# Designing a minibinder against a Cohnella DUF402 protein

The target is a DUF402 domain-containing protein from Cohnella.

Target sequence: MENADTRTFTEHAIKYDGTKKSYPCVRLRQSGDELVLLHKVREAFCMKQGDEELCIPAGAYTVAYYWLDRPYNAYYWLNPEGVYLGTYFNLVERTVVTDDAVTFHDMIVDVLAMPDGSYVVLDEEELPSPMPEFEGGSVERHLKALTDSISDTMRYLDRETYRLIASGSIR

Starting minibinder: GEVRVSLERYRNHDGRLVFVVHARLGGLLVSFLVRLDARLEIASVRILKKNDPRAPDEDLRRMEEEVVREVRAELAR

Every structure and binding outcome here comes from prediction, and none has been measured.

## Strand 4 and the end of strand 1

In the N12M+L48I+K49D variant, predicted recognition of the target is far poorer than in the starting design. Binder Asn12, on strand 1, rests against target Ser167. On strand 4, Leu48 pairs its backbone with target Tyr84 and packs against Tyr162 and Ile165, while Lys49 lies against Tyr84 and forms a salt bridge with target Asp158. The variant has no reliable placement. Asp49 would put like charges together, a plausible liability, though the substitutions cannot be separated.

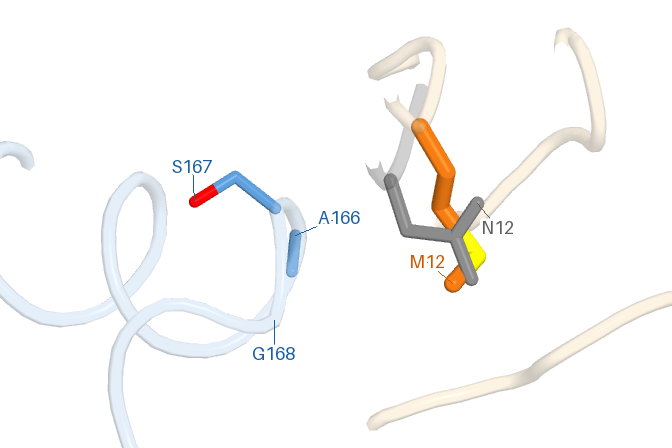
N12M near target Ala166, Ser167 and Gly168, overlaid on the earlier pose, with the old side chain gray, the new one orange and target residues blue. Dashes in these pictures mark polar contacts in a single prediction; the text goes by what most predictions agree on, which may be fewer bonds.

When H13D is introduced into the starting design, predicted binding improves. His13, in the loop after strand 1, hydrogen-bonds to the backbone of target Ser167. Asp13 keeps only the backbone-to-backbone bond and adds a contact with target Met1. A small acidic residue may suit this turn, though no salt bridge appears. This design becomes the running best.

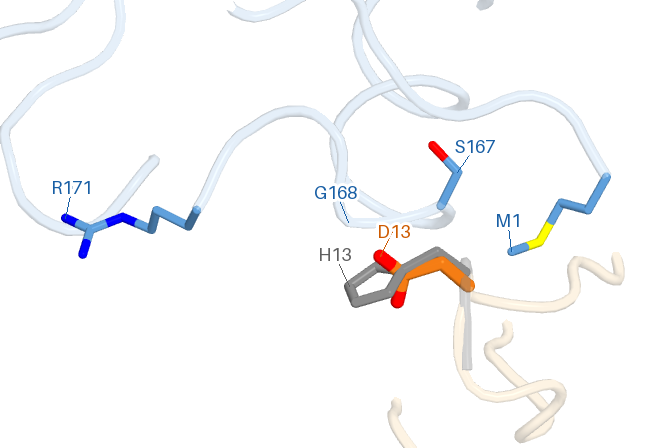
H13D with target Met1, Ser167, Gly168 and Arg171.

Following K49Y+K50F+N51M, the modelled complex is much less stable. Binder Lys50 and the loop residue Asn51 only graze the target near Pro115, but Tyr49 cannot reproduce the salt bridge to target Asp158. That lost charge may contribute, and no convincing pose emerges.

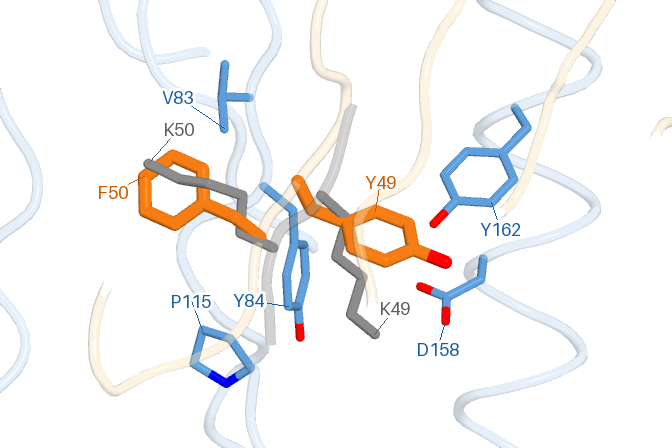
K49Y and K50F on the earlier pose, near target Tyr84, Pro115, Asp158 and Tyr162.

## The sheet facing the target helix

Predicted engagement of the target by the L33F+R35K+L48F variant wanes sharply. On strand 3, Phe33 trades leucine's contact with target Ala166 for Tyr162 and Ile165, and Lys35 loses arginine's light touch on the helix. Phe48 retains leucine's contacts and also reaches target Tyr76 and Leu78. The extra packing does not explain the decline, although the larger rings may crowd the interface.

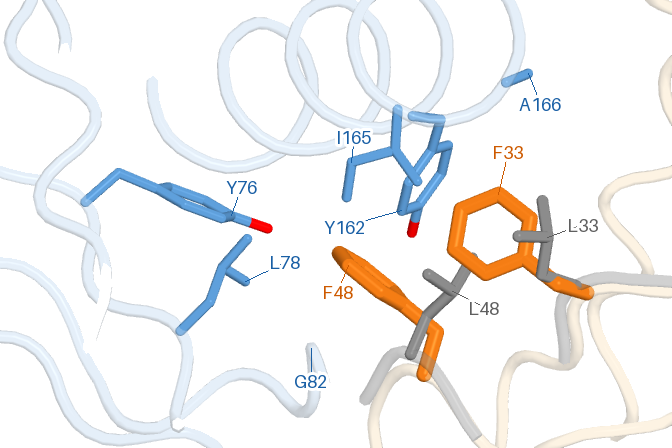
L48F and L33F among target Tyr76, Leu78, Tyr162, Ile165 and Ala166.

In this model, Y10H+R35H+K50A appears to leave the binder much worse at binding the target, with no dependable pose. Binder Arg35 and Lys50 make only glancing contacts, whereas Tyr10, on strand 1, packs against target Arg163 and Ala166. A smaller, more polar histidine may cover that surface poorly, but its effect is not isolated.

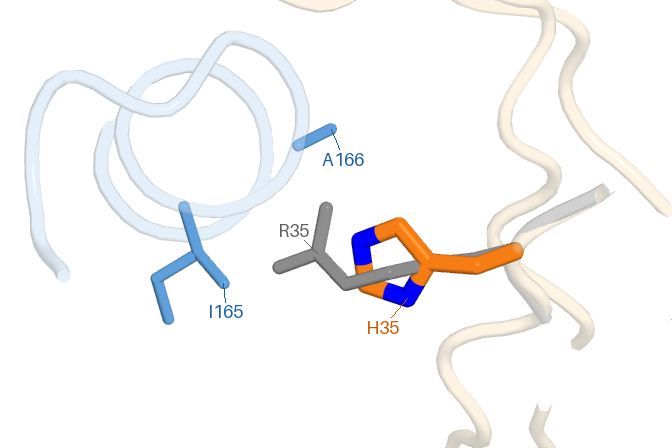
R35H on the earlier pose, beside target Ile165 and Ala166.

## Around the edges of the interface

In the L7M+D14Q+E65D variant, predicted recognition is improved over the running best. These positions lie in strand 1, the following loop and the binder's helix, and none holds a steady target contact before or after. Elsewhere, binder Leu33 gains packing against target Ile165, and Arg46 hydrogen-bonds to the backbone of target Glu81. The benefit seems indirect, and all three substitutions are carried forward.

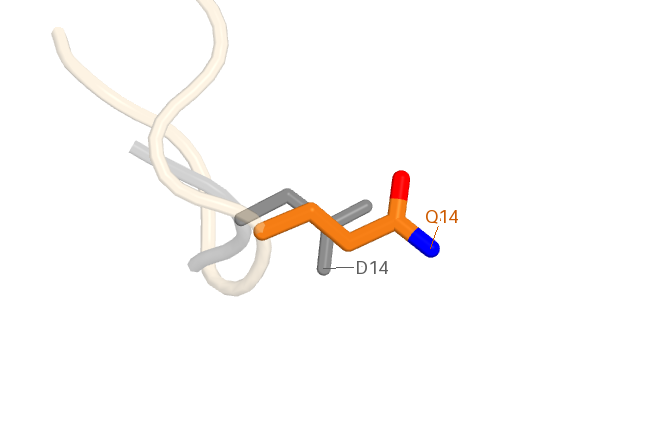
D14Q, with no target residue close enough to draw.

When R11E is introduced into the running best, predicted binding holds about steady. Either side chain at this strand 1 position merely brushes target Ala166 and Ser167, which may be why reversing the charge matters little. Arg11 stays.

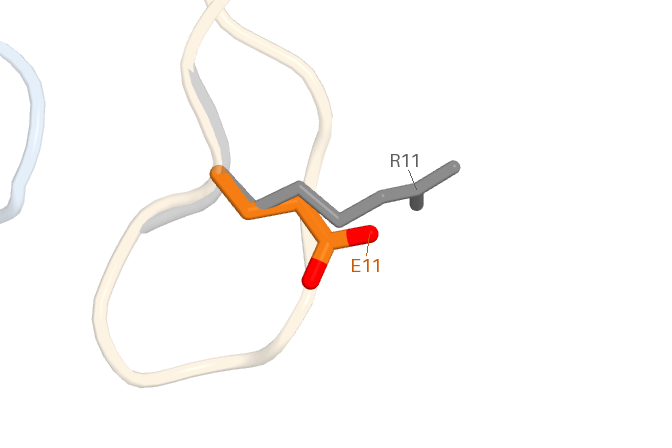
R11E, with no target residue within drawing range.

## Strands 1, 2 and 4

Following N12M+V20Y+I47L, the modelled complex is far less stable and its arrangement is uncertain. Besides replacing Asn12, this design alters Ile47, which skims target Gly82 and Val83, and Val20, which packs from strand 2 against target Tyr162. A tyrosine may be too bulky for valine's space, though any of the changes could be responsible.

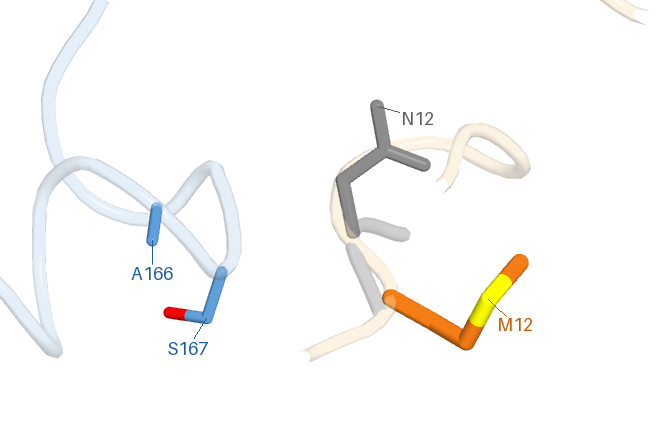
N12M on the earlier pose, near target Ala166 and Ser167.

Predicted engagement by the L48E+K50Q+N51Y variant falls steeply, and the binder finds no trustworthy placement. Glu48 would bring a charge to the hydrophobic patch of target Tyr162 and Ile165, a likely cost. The design also changes the peripheral Lys50 and replaces Asn51, whose backbone bonds to that of target Asp116 in the running best.

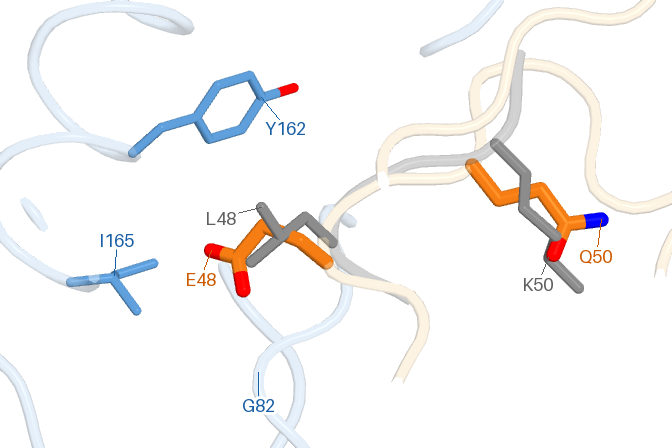
L48E and K50Q on the earlier pose, with target Gly82, Tyr162 and Ile165.

## Position 12 and the end of the target helix

In this model, N12K appears to leave the binder far worse at binding the target. This substitution alone, at the residue resting against target Ser167, is enough to remove any reliable pose. Asparagine's compact amide may fit the helix end or support the binder's adjoining turn in a way lysine cannot. The earlier designs containing N12M may have suffered similarly.

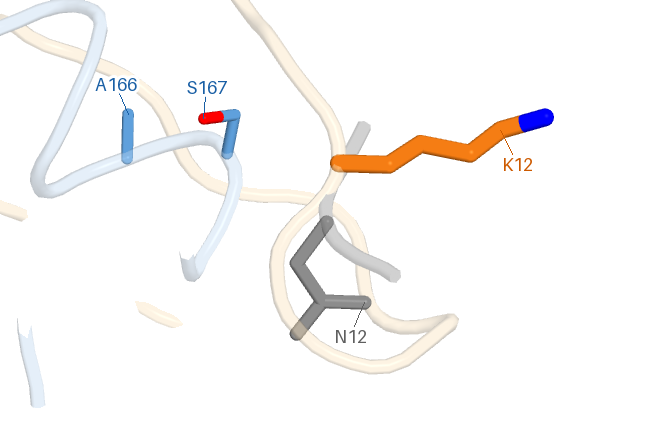
N12K on the earlier pose, beside target Ala166 and Ser167.

In the R11Q+N12T+R46I variant, predicted recognition is poorer than in the running best. Gln11 stays marginal, Thr12 only grazes target Ala166 and Ser167, and Ile46 on strand 4 cannot make arginine's hydrogen bond to target Glu81. Binder Ser31 loses its packing on target Tyr162, and Asn51 its bond to target Asp116. New bonds from binder Arg35 to the backbone of target Ile165 and Ala166 apparently do not compensate.

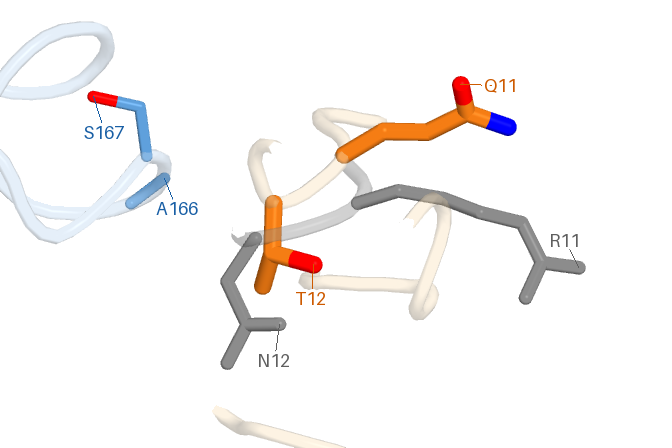
N12T and R11Q near target Ala166 and Ser167.

When N12A+L33F+R35K is introduced into the running best, predicted binding declines greatly. Ala12 and Lys35 hold no steady contact, and Phe33 gives up leucine's packing on target Ile165 and Ala166 for a faint touch on Tyr162. The binder shifts, separating its Tyr10 from target Ala166, Asp13 from Ser167 and His22 from Tyr162. Both designs containing L33F+R35K fare much worse, but neither tests the pair alone.

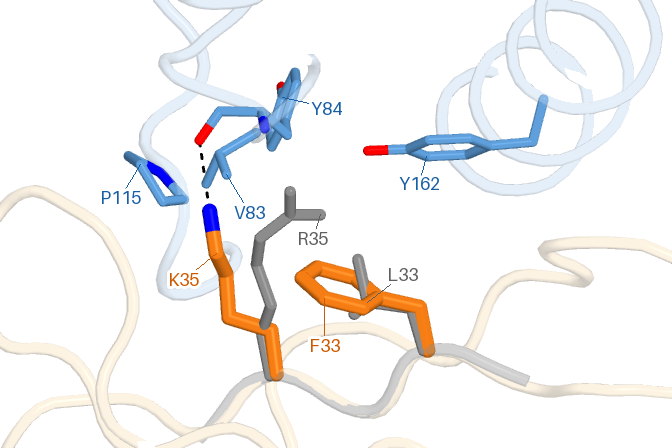
L33F and R35K with target Val83, Tyr84, Pro115 and Tyr162, the old binder overlaid on the new pose.

## Peripheral positions

Following K50V, the modelled complex is about equally stable. Valine, like lysine, only skirts target Pro115, so this strand 4 position seems not to need its charge. The running best keeps Lys50.

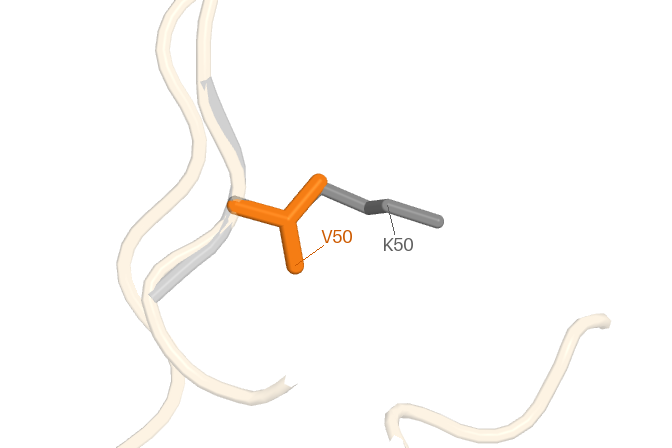
K50V, with no target residue near enough to show.

Predicted engagement by the R9Q variant persists essentially unchanged. Neither side chain at this strand 1 position holds a steady target contact, consistent with the neutral result. Arg9 is retained.

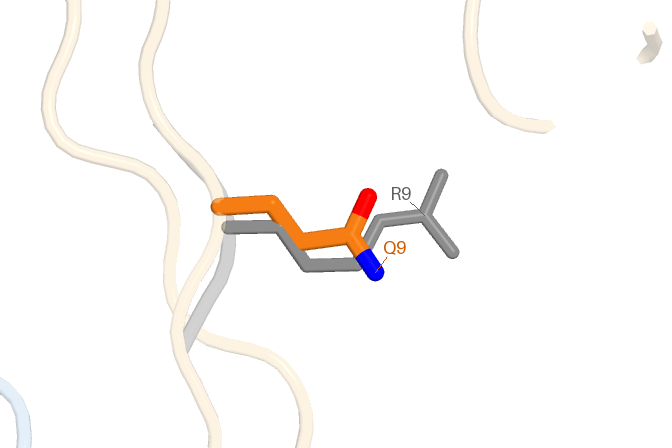
R9Q, with no target residue in drawing range.

In this model, L17P+P56S+E70A appears to leave the binder better at binding the target. The positions, in strand 2, a loop and the binder's helix, make no lasting target contact before or after. Binder Tyr10 gains packing on target Tyr162, and Arg35 hydrogen-bonds to the backbone of target Ile165 and Ala166. Meanwhile, binder His22 and Ser31 lose their packing on Tyr162, and Asn12 on Ser167, so that contact alone is unlikely to explain the sensitivity of position 12. The substitutions may adjust how the sheet sits, and together they join the running best.

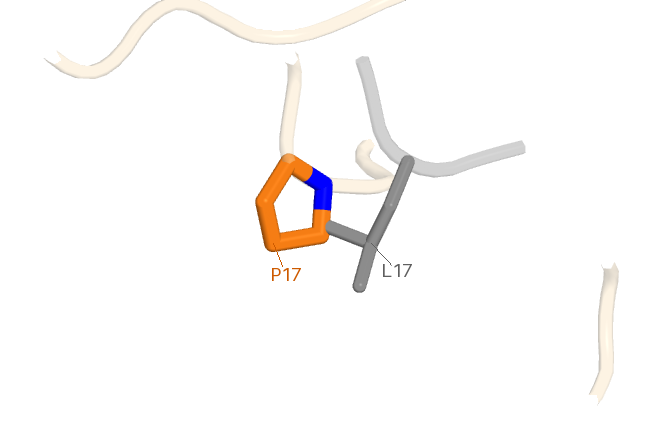
L17P, with no target residue close enough to show.

## Side chains around target Ala166

In the Y10N+V18L+L33R variant, predicted recognition is far poorer than in the running best, and no credible pose is found. Asn10 removes the ring spanning target Tyr162, Arg163 and Ala166. Leu18 enlarges the strand 2 valine that rests on Ala166, and Arg33 puts a charge where leucine lightly touches target Ile165. Each could disturb this largely nonpolar patch.

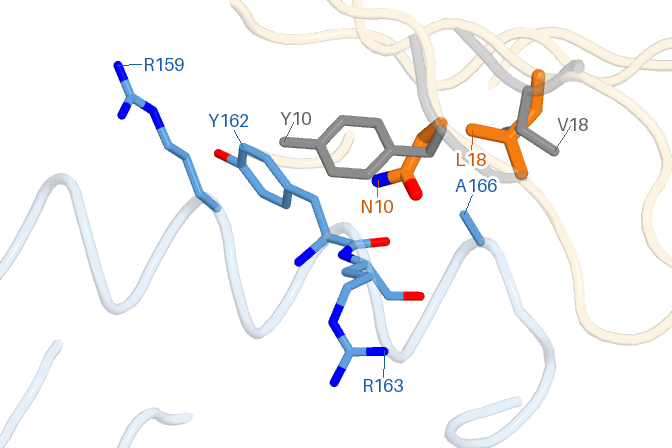
Y10N and V18L on the earlier pose, with target Arg159, Tyr162, Arg163 and Ala166.

## What the target wants

The best design carries L7M+H13D+D14Q+L17P+P56S+E65D+E70A. It has a confidently modelled interface and is predicted to bind far better than the starting design.

Best design: GEVRVSMERYRNDQGRPVFVVHARLGGLLVSFLVRLDARLEIASVRILKKNDPRASDEDLRRMEDEVVRAVRAELAR

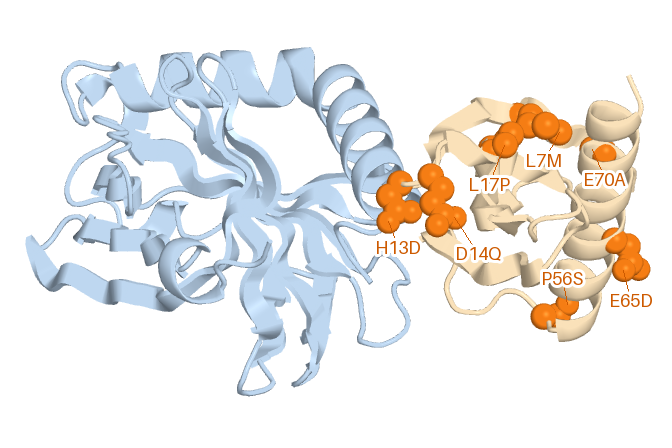
The whole final complex, with the target pale blue, the binder pale orange and side chains that differ from the start as orange spheres.

The predictions favor a sheet that covers the target helix from Tyr162 to Ala166. The binder uses an aromatic Tyr10 across target Tyr162, Arg163 and Ala166, with compact valines at 18 and 20 against Ala166 and Tyr162, respectively. Its Arg35 donates hydrogen bonds to the backbone at the helix end.

On strand 4, the favored arrangement has aliphatic Ile47 against target Val83, and Leu48 packing on target Tyr162 while its backbone pairs with Tyr84. The long, positive Lys49 lies against Tyr84 and reaches target Asp158. These preferences rest on contacts and combined substitutions, whereas single substitutions support Asn over Lys at binder position 12 and Asp over His at 13.

The predictions argue against replacing Asn12, removing the charge at 49, shrinking Tyr10, or adding bulk or charge at the binder's hydrophobic contacts. Positions 9, 11 and 50 tolerate the single substitutions tried, and most of the substitutions carried forward lie outside direct contact, where they may help by adjusting the fit.